A binder for this site on a bacterial tetratricopeptide repeat protein faced a problem of mixed chemistry. Methionines and aromatic rings lay along the helices, close to acidic side chains and glycine-containing loops. Covering nonpolar surface is generally favorable, but any polar group covered with it needs a partner to replace the water it loses.

The target sequence was: MSVAELYETGFQARCDGKYGYAKMMFESILGQEPNHADAQWQMGLIQGFEGDFDGSIATLQKVVDANPAHIHARYDLGMTQMMLGMDEEACAHFHEVLRQDPSHEKAKQQIAYCG

The starting antibody Fv was: VH: EVQLVESGGGLVQPKGSLKLSCAASGFTFSSFLMNWVRQAPGKGLEWVARIESKRKSYATYYADSVKDRFTISRDDSQSMLYLQMNNLKTEDTAMYYCVRTVRNIPDPPPGFNTSYWGQGTLVTVSA VL: DIQMTQSTSSLSASLGDRVTISCRASQDISDPLNWYQQKPDGTVKVLIYYASNLQSGVPSRFSGSGSGTDYSLTISNLEQEDIATYFCQQDYNNLWTFGGGTKLEIK

Computed backbone of the complex, before any changes:
């Protein structure tokens, strides 16, 4: 399967709650393209959905460090950090999301809770 | 993979003391806030106490029914949660559950696992 | 002190039914309302968090709704494994309170 086909299959599997299968698809992508930002982002989301919030943060942090313009991963990183009470770090990410995309509605909402 | 194992329950007389423990594994214990919840035989769930992570200065909260008698504490280096129970009453007879939780935030991501419950340890307070 | 009331303490239904369990808060709690399932063996898991968000691994036949003071858990297409007691719980002010529970039986 191509990377694009693997990604679509993995994405649909994640949406269906089939996290084991989704991870197999995204891991296959990362075996071919170790720096594939969207596959890494999806792996980070699945970690959170499975309750590994620390693993999710570590994975999403790697995505945003290597891809500063990846708004979706940065927003999801901030949300995961908020759930663990990492308010300063989360709010810094929400501010950066808004600096890059001033029209980002969800980040605007979260800033209201940043104190 | 995530495990919470409670221990230290048993039979105790009124006005006695017990210390419950919860051994955590499979996750970074220091990152999570923790709760104790109890259930008296044939009754519903009752929240007992909460302790925040280090990031929130280990802030503690107690149900009115246990305030000033129970003390929640944690040892992050050993991944242990504790409940010191003093001046026990027959009404404290219950299964006591250790609960790992995350902060309840507005508009949370859908599908995230927000709590994990241990198997419980039974405390019986009887003359 | 926020009180959570589940007016129905037990409920009997048939396989395939749709059931709704209600929960009322004594004041507006602004939606940090969770639903828990306790199986007959005593194991507890969260089903719904923040009023309407489905916990990962929970079947889509479970749903949550409501806001303010009035919340509901709906189970569609009832299955044998859904025999359990269901509790609502508020997390508004760091002082959790649970509803009294609703025991669901399959007849």

All structures and outcomes here were computed by a structure prediction model, and none was measured. Numbering is sequential along each chain. HC and LC mark the binder's heavy and light chains, and residues without a prefix belong to the target. Each mutant was built on and compared with the template, the best design up to that point.

The first mutant was HC P106->E + HC P109->A, in CDR-H3. HC P106 had rested against target Y113, and HC P109 against M79 and M83. With these substitutions, predicted binding came out far weaker than for the template. The model could not place the mutant reliably. Losing two prolines may have loosened the loop, although the added charge could also have mattered.

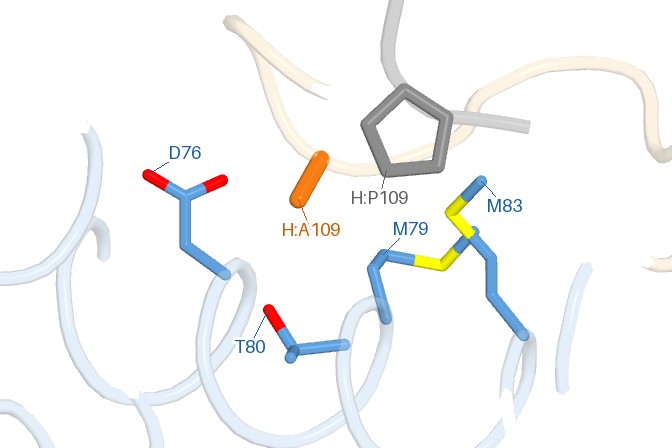
HC P109->A is shown near target M79 and M83, with the old side chain gray, the new one orange and target residues blue. The close-ups each come from a single predicted structure, whose polar contacts are dashed; the text goes by what most predictions agree on, which may be fewer bonds.

HC T28->K + HC R103->M changed two loops. In CDR-H1, HC T28 had touched and hydrogen-bonded to target D54, while in CDR-H3, HC R103 had lain against M83 and paired with it backbone to backbone. This mutant was predicted to bind worse. Its placement was uncertain, so there was no evidence that the lysine formed a salt bridge with D54.

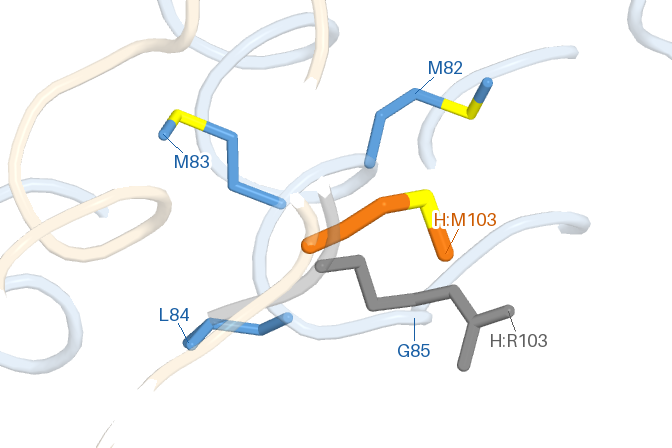
HC R103->M is shown near target M82, M83 and L84, with the mutant laid onto the template's pose.

In HC D107->T + HC F112->S, the aspartate had only grazed target M79, K106 and Q110, whereas the phenylalanine had nestled among G48, F49, F53, T80 and M83. The pair worsened predicted binding. HC T107 hydrogen-bonded to Y75 and Q110, and HC S112 to the backbone of G48, F49 and E50. These bonds probably failed to repay the loss of a large nonpolar side chain.

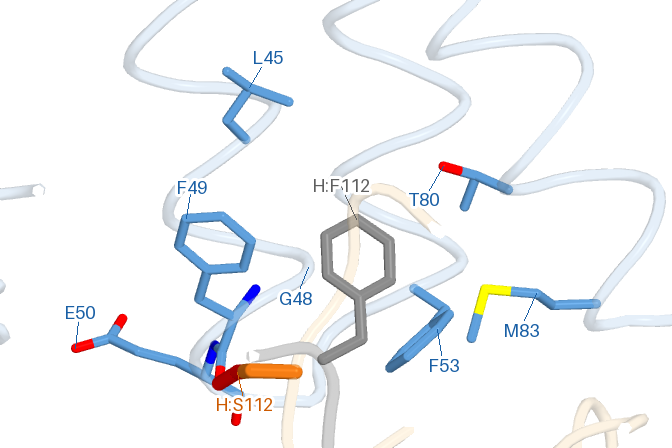
HC F112->S is shown among target G48, F49, E50, F53 and M83.

Next came HC V102->L + HC R103->V. HC V102 had contacted target F53 and M83, beside the backbone bond from HC R103 to M83. Modelled binding came out weaker than for the template. No dependable pose emerged, though a bulkier leucine next to a beta-branched valine might have fitted this stretch poorly.

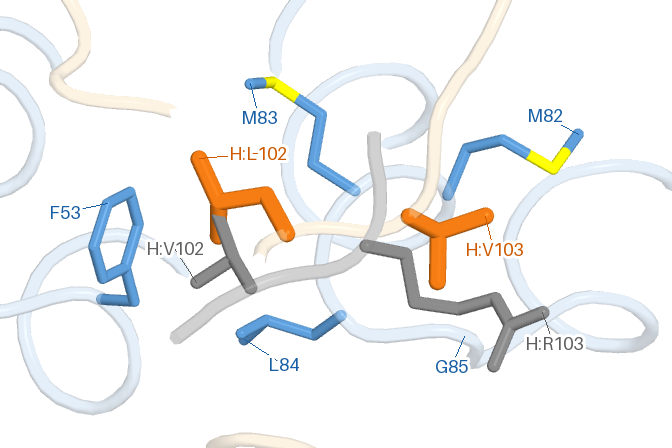
HC V102->L + HC R103->V is shown beside target F53, M83 and L84.

HC R103->P + HC F112->A replaced the same arginine on target M83, together with the ring lying among F49, F53 and M83. The prediction was that this mutant bound far worse. It had no trustworthy pose. Proline lacks a backbone NH and alanine fills little space, so either could have been responsible.

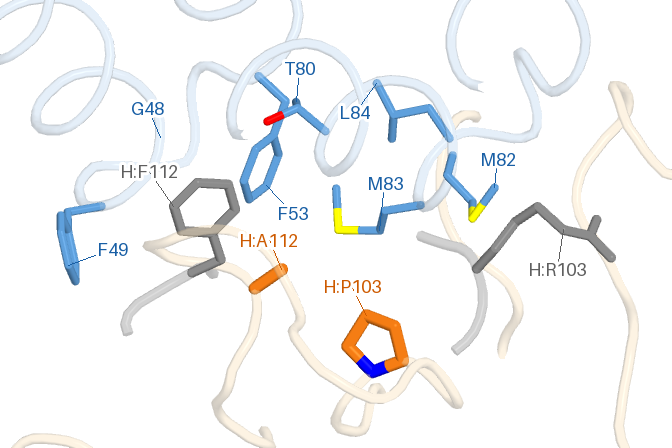
HC R103->P + HC F112->A is shown with target F49, F53 and M83.

HC R55->S + HC I105->V + HC P108->V spanned CDR-H2 and CDR-H3. The arginine had leaned on target M86, the isoleucine had touched M82 and M83, and the proline had brushed M79. The combination improved predicted binding and became the template. In a shifted pose, HC S55 hydrogen-bonded to the G85 backbone, HC V105 met Y113 and HC V108 met M83. HC D107 gained a hydrogen bond to Y75, while HC T28 and HC S31 lost theirs to D54. The loops may have settled better on the methionine-rich surface, but no single substitution could be credited.

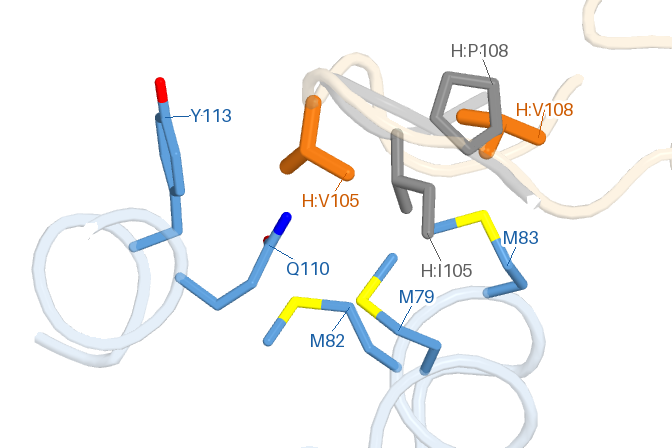
HC I105->V + HC P108->V is shown near target M79, M82, M83 and Y113.

On this template, HC E52->N + HC V105->I + HC F112->A changed a glutamate with no lasting target contact, the valine on Y113, and the ring now touching F53, T80, M83 and L84. Computed binding came out far weaker. HC N52 made no steady contact either, HC I105 lay against M82, and HC A112 kept only M83. Lost ring packing was a likely cause, and the return of the HC R103 backbone bond to M83 evidently did not compensate.

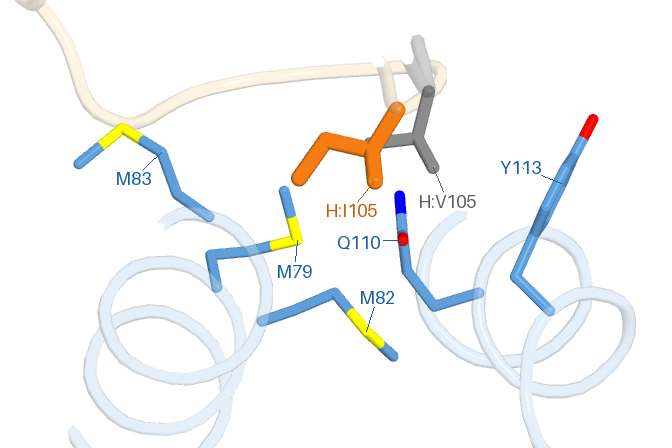
HC V105->I is shown near target M82, M83 and Y113.

In HC V105->I + HC P106->K, both old residues had touched target Y113. The proline had also contacted Q109 and bonded through its backbone to Q110. This mutant was predicted to bind far worse. Without a reliable pose, contacts could not explain the result.

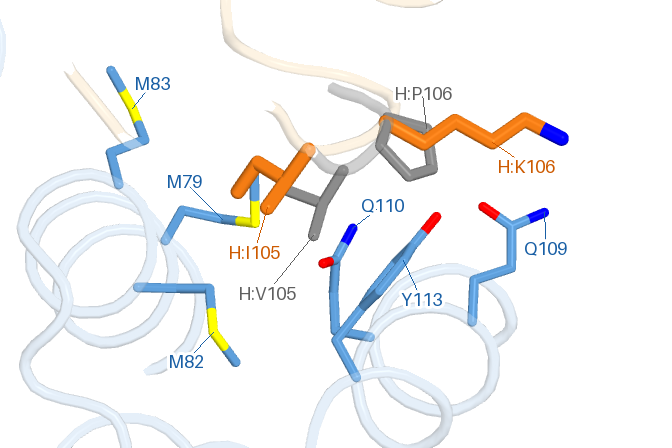
HC V105->I + HC P106->K is shown with target M82, Q109, Q110 and Y113.

HC F32->Y + HC P106->D altered that same proline and a CDR-H1 ring that had sat against target F53 and L84. The pair improved modelled binding and was carried forward. HC Y32 kept both contacts and added hydrogen bonds to D54 and to the backbone of F53 and D54. HC D106 retained only the backbone bond to Q110. Elsewhere, HC T28 bonded to D54 again and HC R100 to the G51 backbone, while HC V105 left Y113. The tyrosine hydroxyl plausibly satisfied polar groups at the edge of the nonpolar patch, although it was not tested alone.

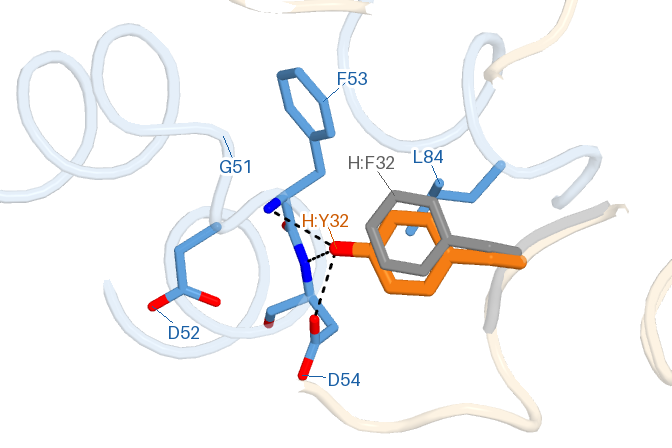
HC F32->Y is shown by target F53, D54 and L84, with the old binder laid onto the new pose.

HC Y32->K + HC R103->I + HC Y116->N replaced that tyrosine, the arginine on target M83, and a second tyrosine that had touched G51 and bonded to the E50 backbone. With all three, predicted binding came out far weaker than for the template. The model found no convincing arrangement, perhaps because three separate attachment points had changed at once.

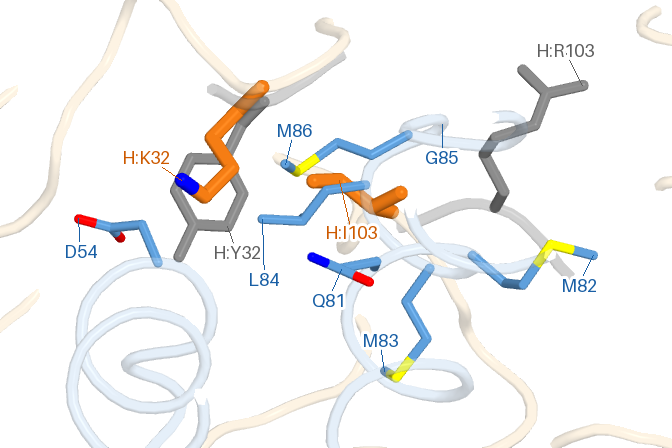
HC Y32->K + HC R103->I is shown near target D54, M83 and L84, with the mutant laid onto the template's pose.

In HC F112->E + HC T114->L, the ring had contacted target G48, F49, F53 and M83, and the threonine had skimmed F53 and M83. By the model's estimate, this mutant bound far worse. HC E112 held only F49, HC L114 hardly reached M83, and HC D106 lost its bond to Q110. A carboxylate is costly to strip of water and probably suited this greasy patch poorly.

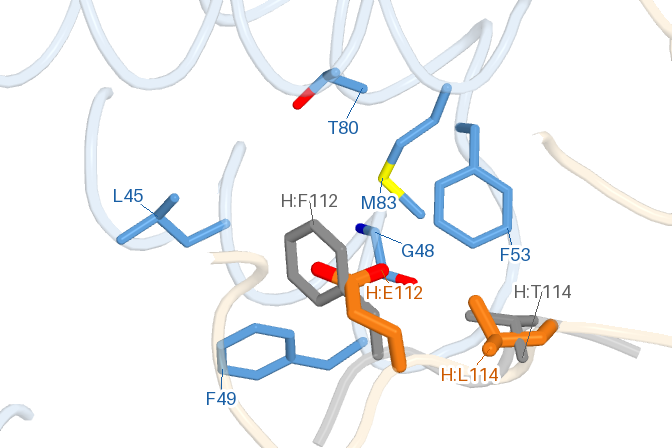
HC F112->E + HC T114->L is shown with target F49, F53 and M83.

HC Y32->H + HC D107->Y exchanged the tyrosine at target F53, D54 and L84, along with an aspartate that had a hydrogen bond to Y75 and a salt bridge to K106. The pair greatly worsened predicted binding. The pose was too uncertain to show which contacts had suffered.

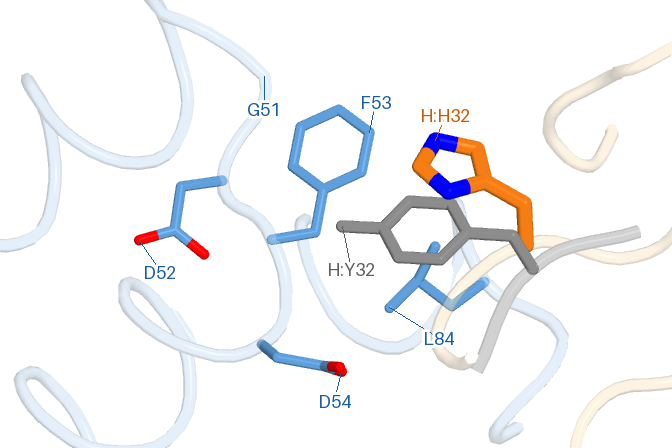
HC Y32->H is shown beside target F53, D54 and L84.

HC Y32->F + HC V108->G + HC T114->V changed the tyrosine bonded to target D54, the valine on M83, and the threonine lightly touching F53 and M83. Modelled binding came out far weaker than for the template. HC F32 still met F53 and L84 but made no hydrogen bonds, and HC T28 lost its bond to D54. HC G108 and HC V114 scarcely reached the target. The missing hydroxyl and the lost valine packing may both have contributed.

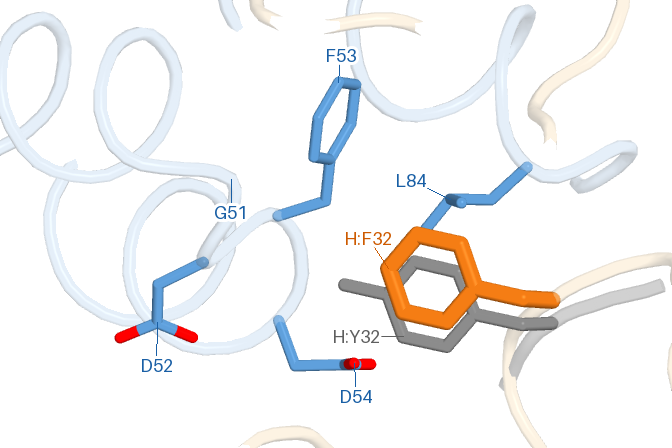
HC Y32->F is shown beside target F53, D54 and L84.

HC D107->E + LC Y50->A involved both chains. The aspartate had engaged target Y75 and K106, and the CDR-L2 tyrosine had just brushed Y113. This mutant was predicted to bind about the same, and the template stayed. HC E107 made only glancing contacts and LC A50 no steady ones, but HC D106 gained a hydrogen bond to Y113 and HC P109 reached M79. Either the salt bridge was worth little or these gains offset it.

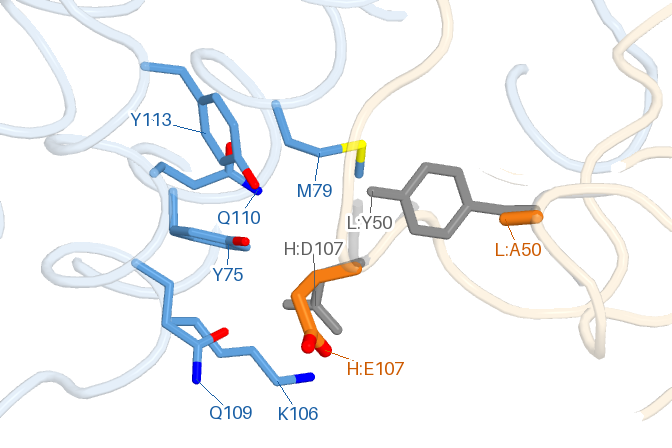
HC D107->E + LC Y50->A is shown with target Y75, K106 and Y113.

HC D107->G + HC F112->M replaced the same aspartate and the ring among target G48, F49, F53 and M83. The pair improved predicted binding and gave a new template. HC M112 kept F49, F53 and M83, while HC G107 only grazed M79 and Q110. HC D106 now touched and hydrogen-bonded to Y113, and HC N113 paired backbones with F49. Flexible methionine probably preserved the nonpolar fit, and glycine may have let the loop adjust.

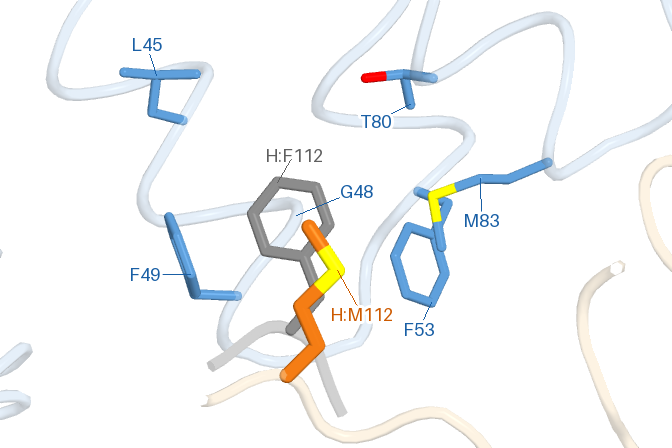
HC F112->M is shown among target F49, F53 and M83.

HC D106->K + HC M112->R changed the aspartate at target Q110 and Y113 and the methionine on F49, F53 and M83. With these substitutions, computed binding came out far weaker. HC K106 kept the backbone bond to Q110 but lost Y113, and HC N113 lost its bond to F49. HC R112 retained all three of the methionine's partners and even hydrogen-bonded to T80. Placing a charge in nonpolar surroundings may have cost more than those contacts returned.

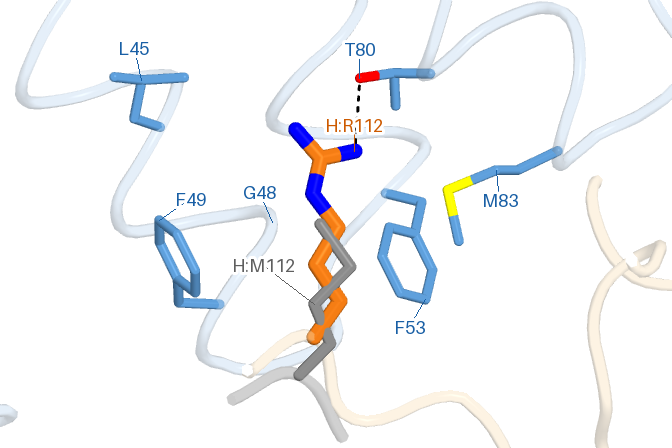
HC M112->R is shown among target F49, F53, T80 and M83.

The best design overall therefore carried HC F32->Y + HC R55->S + HC I105->V + HC P106->D + HC D107->G + HC P108->V + HC F112->M. It was predicted to bind far better than the start, with a confidently modelled interface.

Its sequence was: VH: EVQLVESGGGLVQPKGSLKLSCAASGFTFSSYLMNWVRQAPGKGLEWVARIESKSKSYATYYADSVKDRFTISRDDSQSMLYLQMNNLKTEDTAMYYCVRTVRNVDGVPPGMNTSYWGQGTLVTVSA VL: DIQMTQSTSSLSASLGDRVTISCRASQDISDPLNWYQQKPDGTVKVLIYYASNLQSGVPSRFSGSGSGTDYSLTISNLEQEDIATYFCQQDYNNLWTFGGGTKLEIK

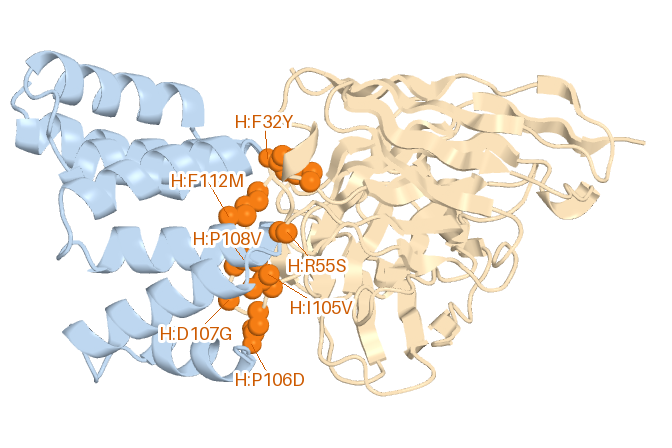
The final complex is shown with the target pale blue, the binder pale orange and side chains that differ from the start as orange spheres.

The predictions favored uncharged, nonpolar cover for target F49, F53, M82 and M83, supplied by HC V102, HC V105, HC V108, HC P109 and methionine or phenylalanine at HC 112. Around this core they favored hydrogen-bonding side chains: tyrosine at HC 32 and threonine at HC 28 for D54, serine at HC 55 for the L84 and G85 backbone, and aspartate at HC 106 for Y113. HC R103 paired backbones with M83 and HC K56 formed a salt bridge with D87, whereas HC 107 could do without a side chain.

Because substitutions always came in groups, each preference remained an inference. Within that limit, the predictions argued against small or charged residues at HC 112, lysine or glutamate at HC 106, replacing HC R103 or HC Y32, and trading the central nonpolar packing for extra hydrogen bonds.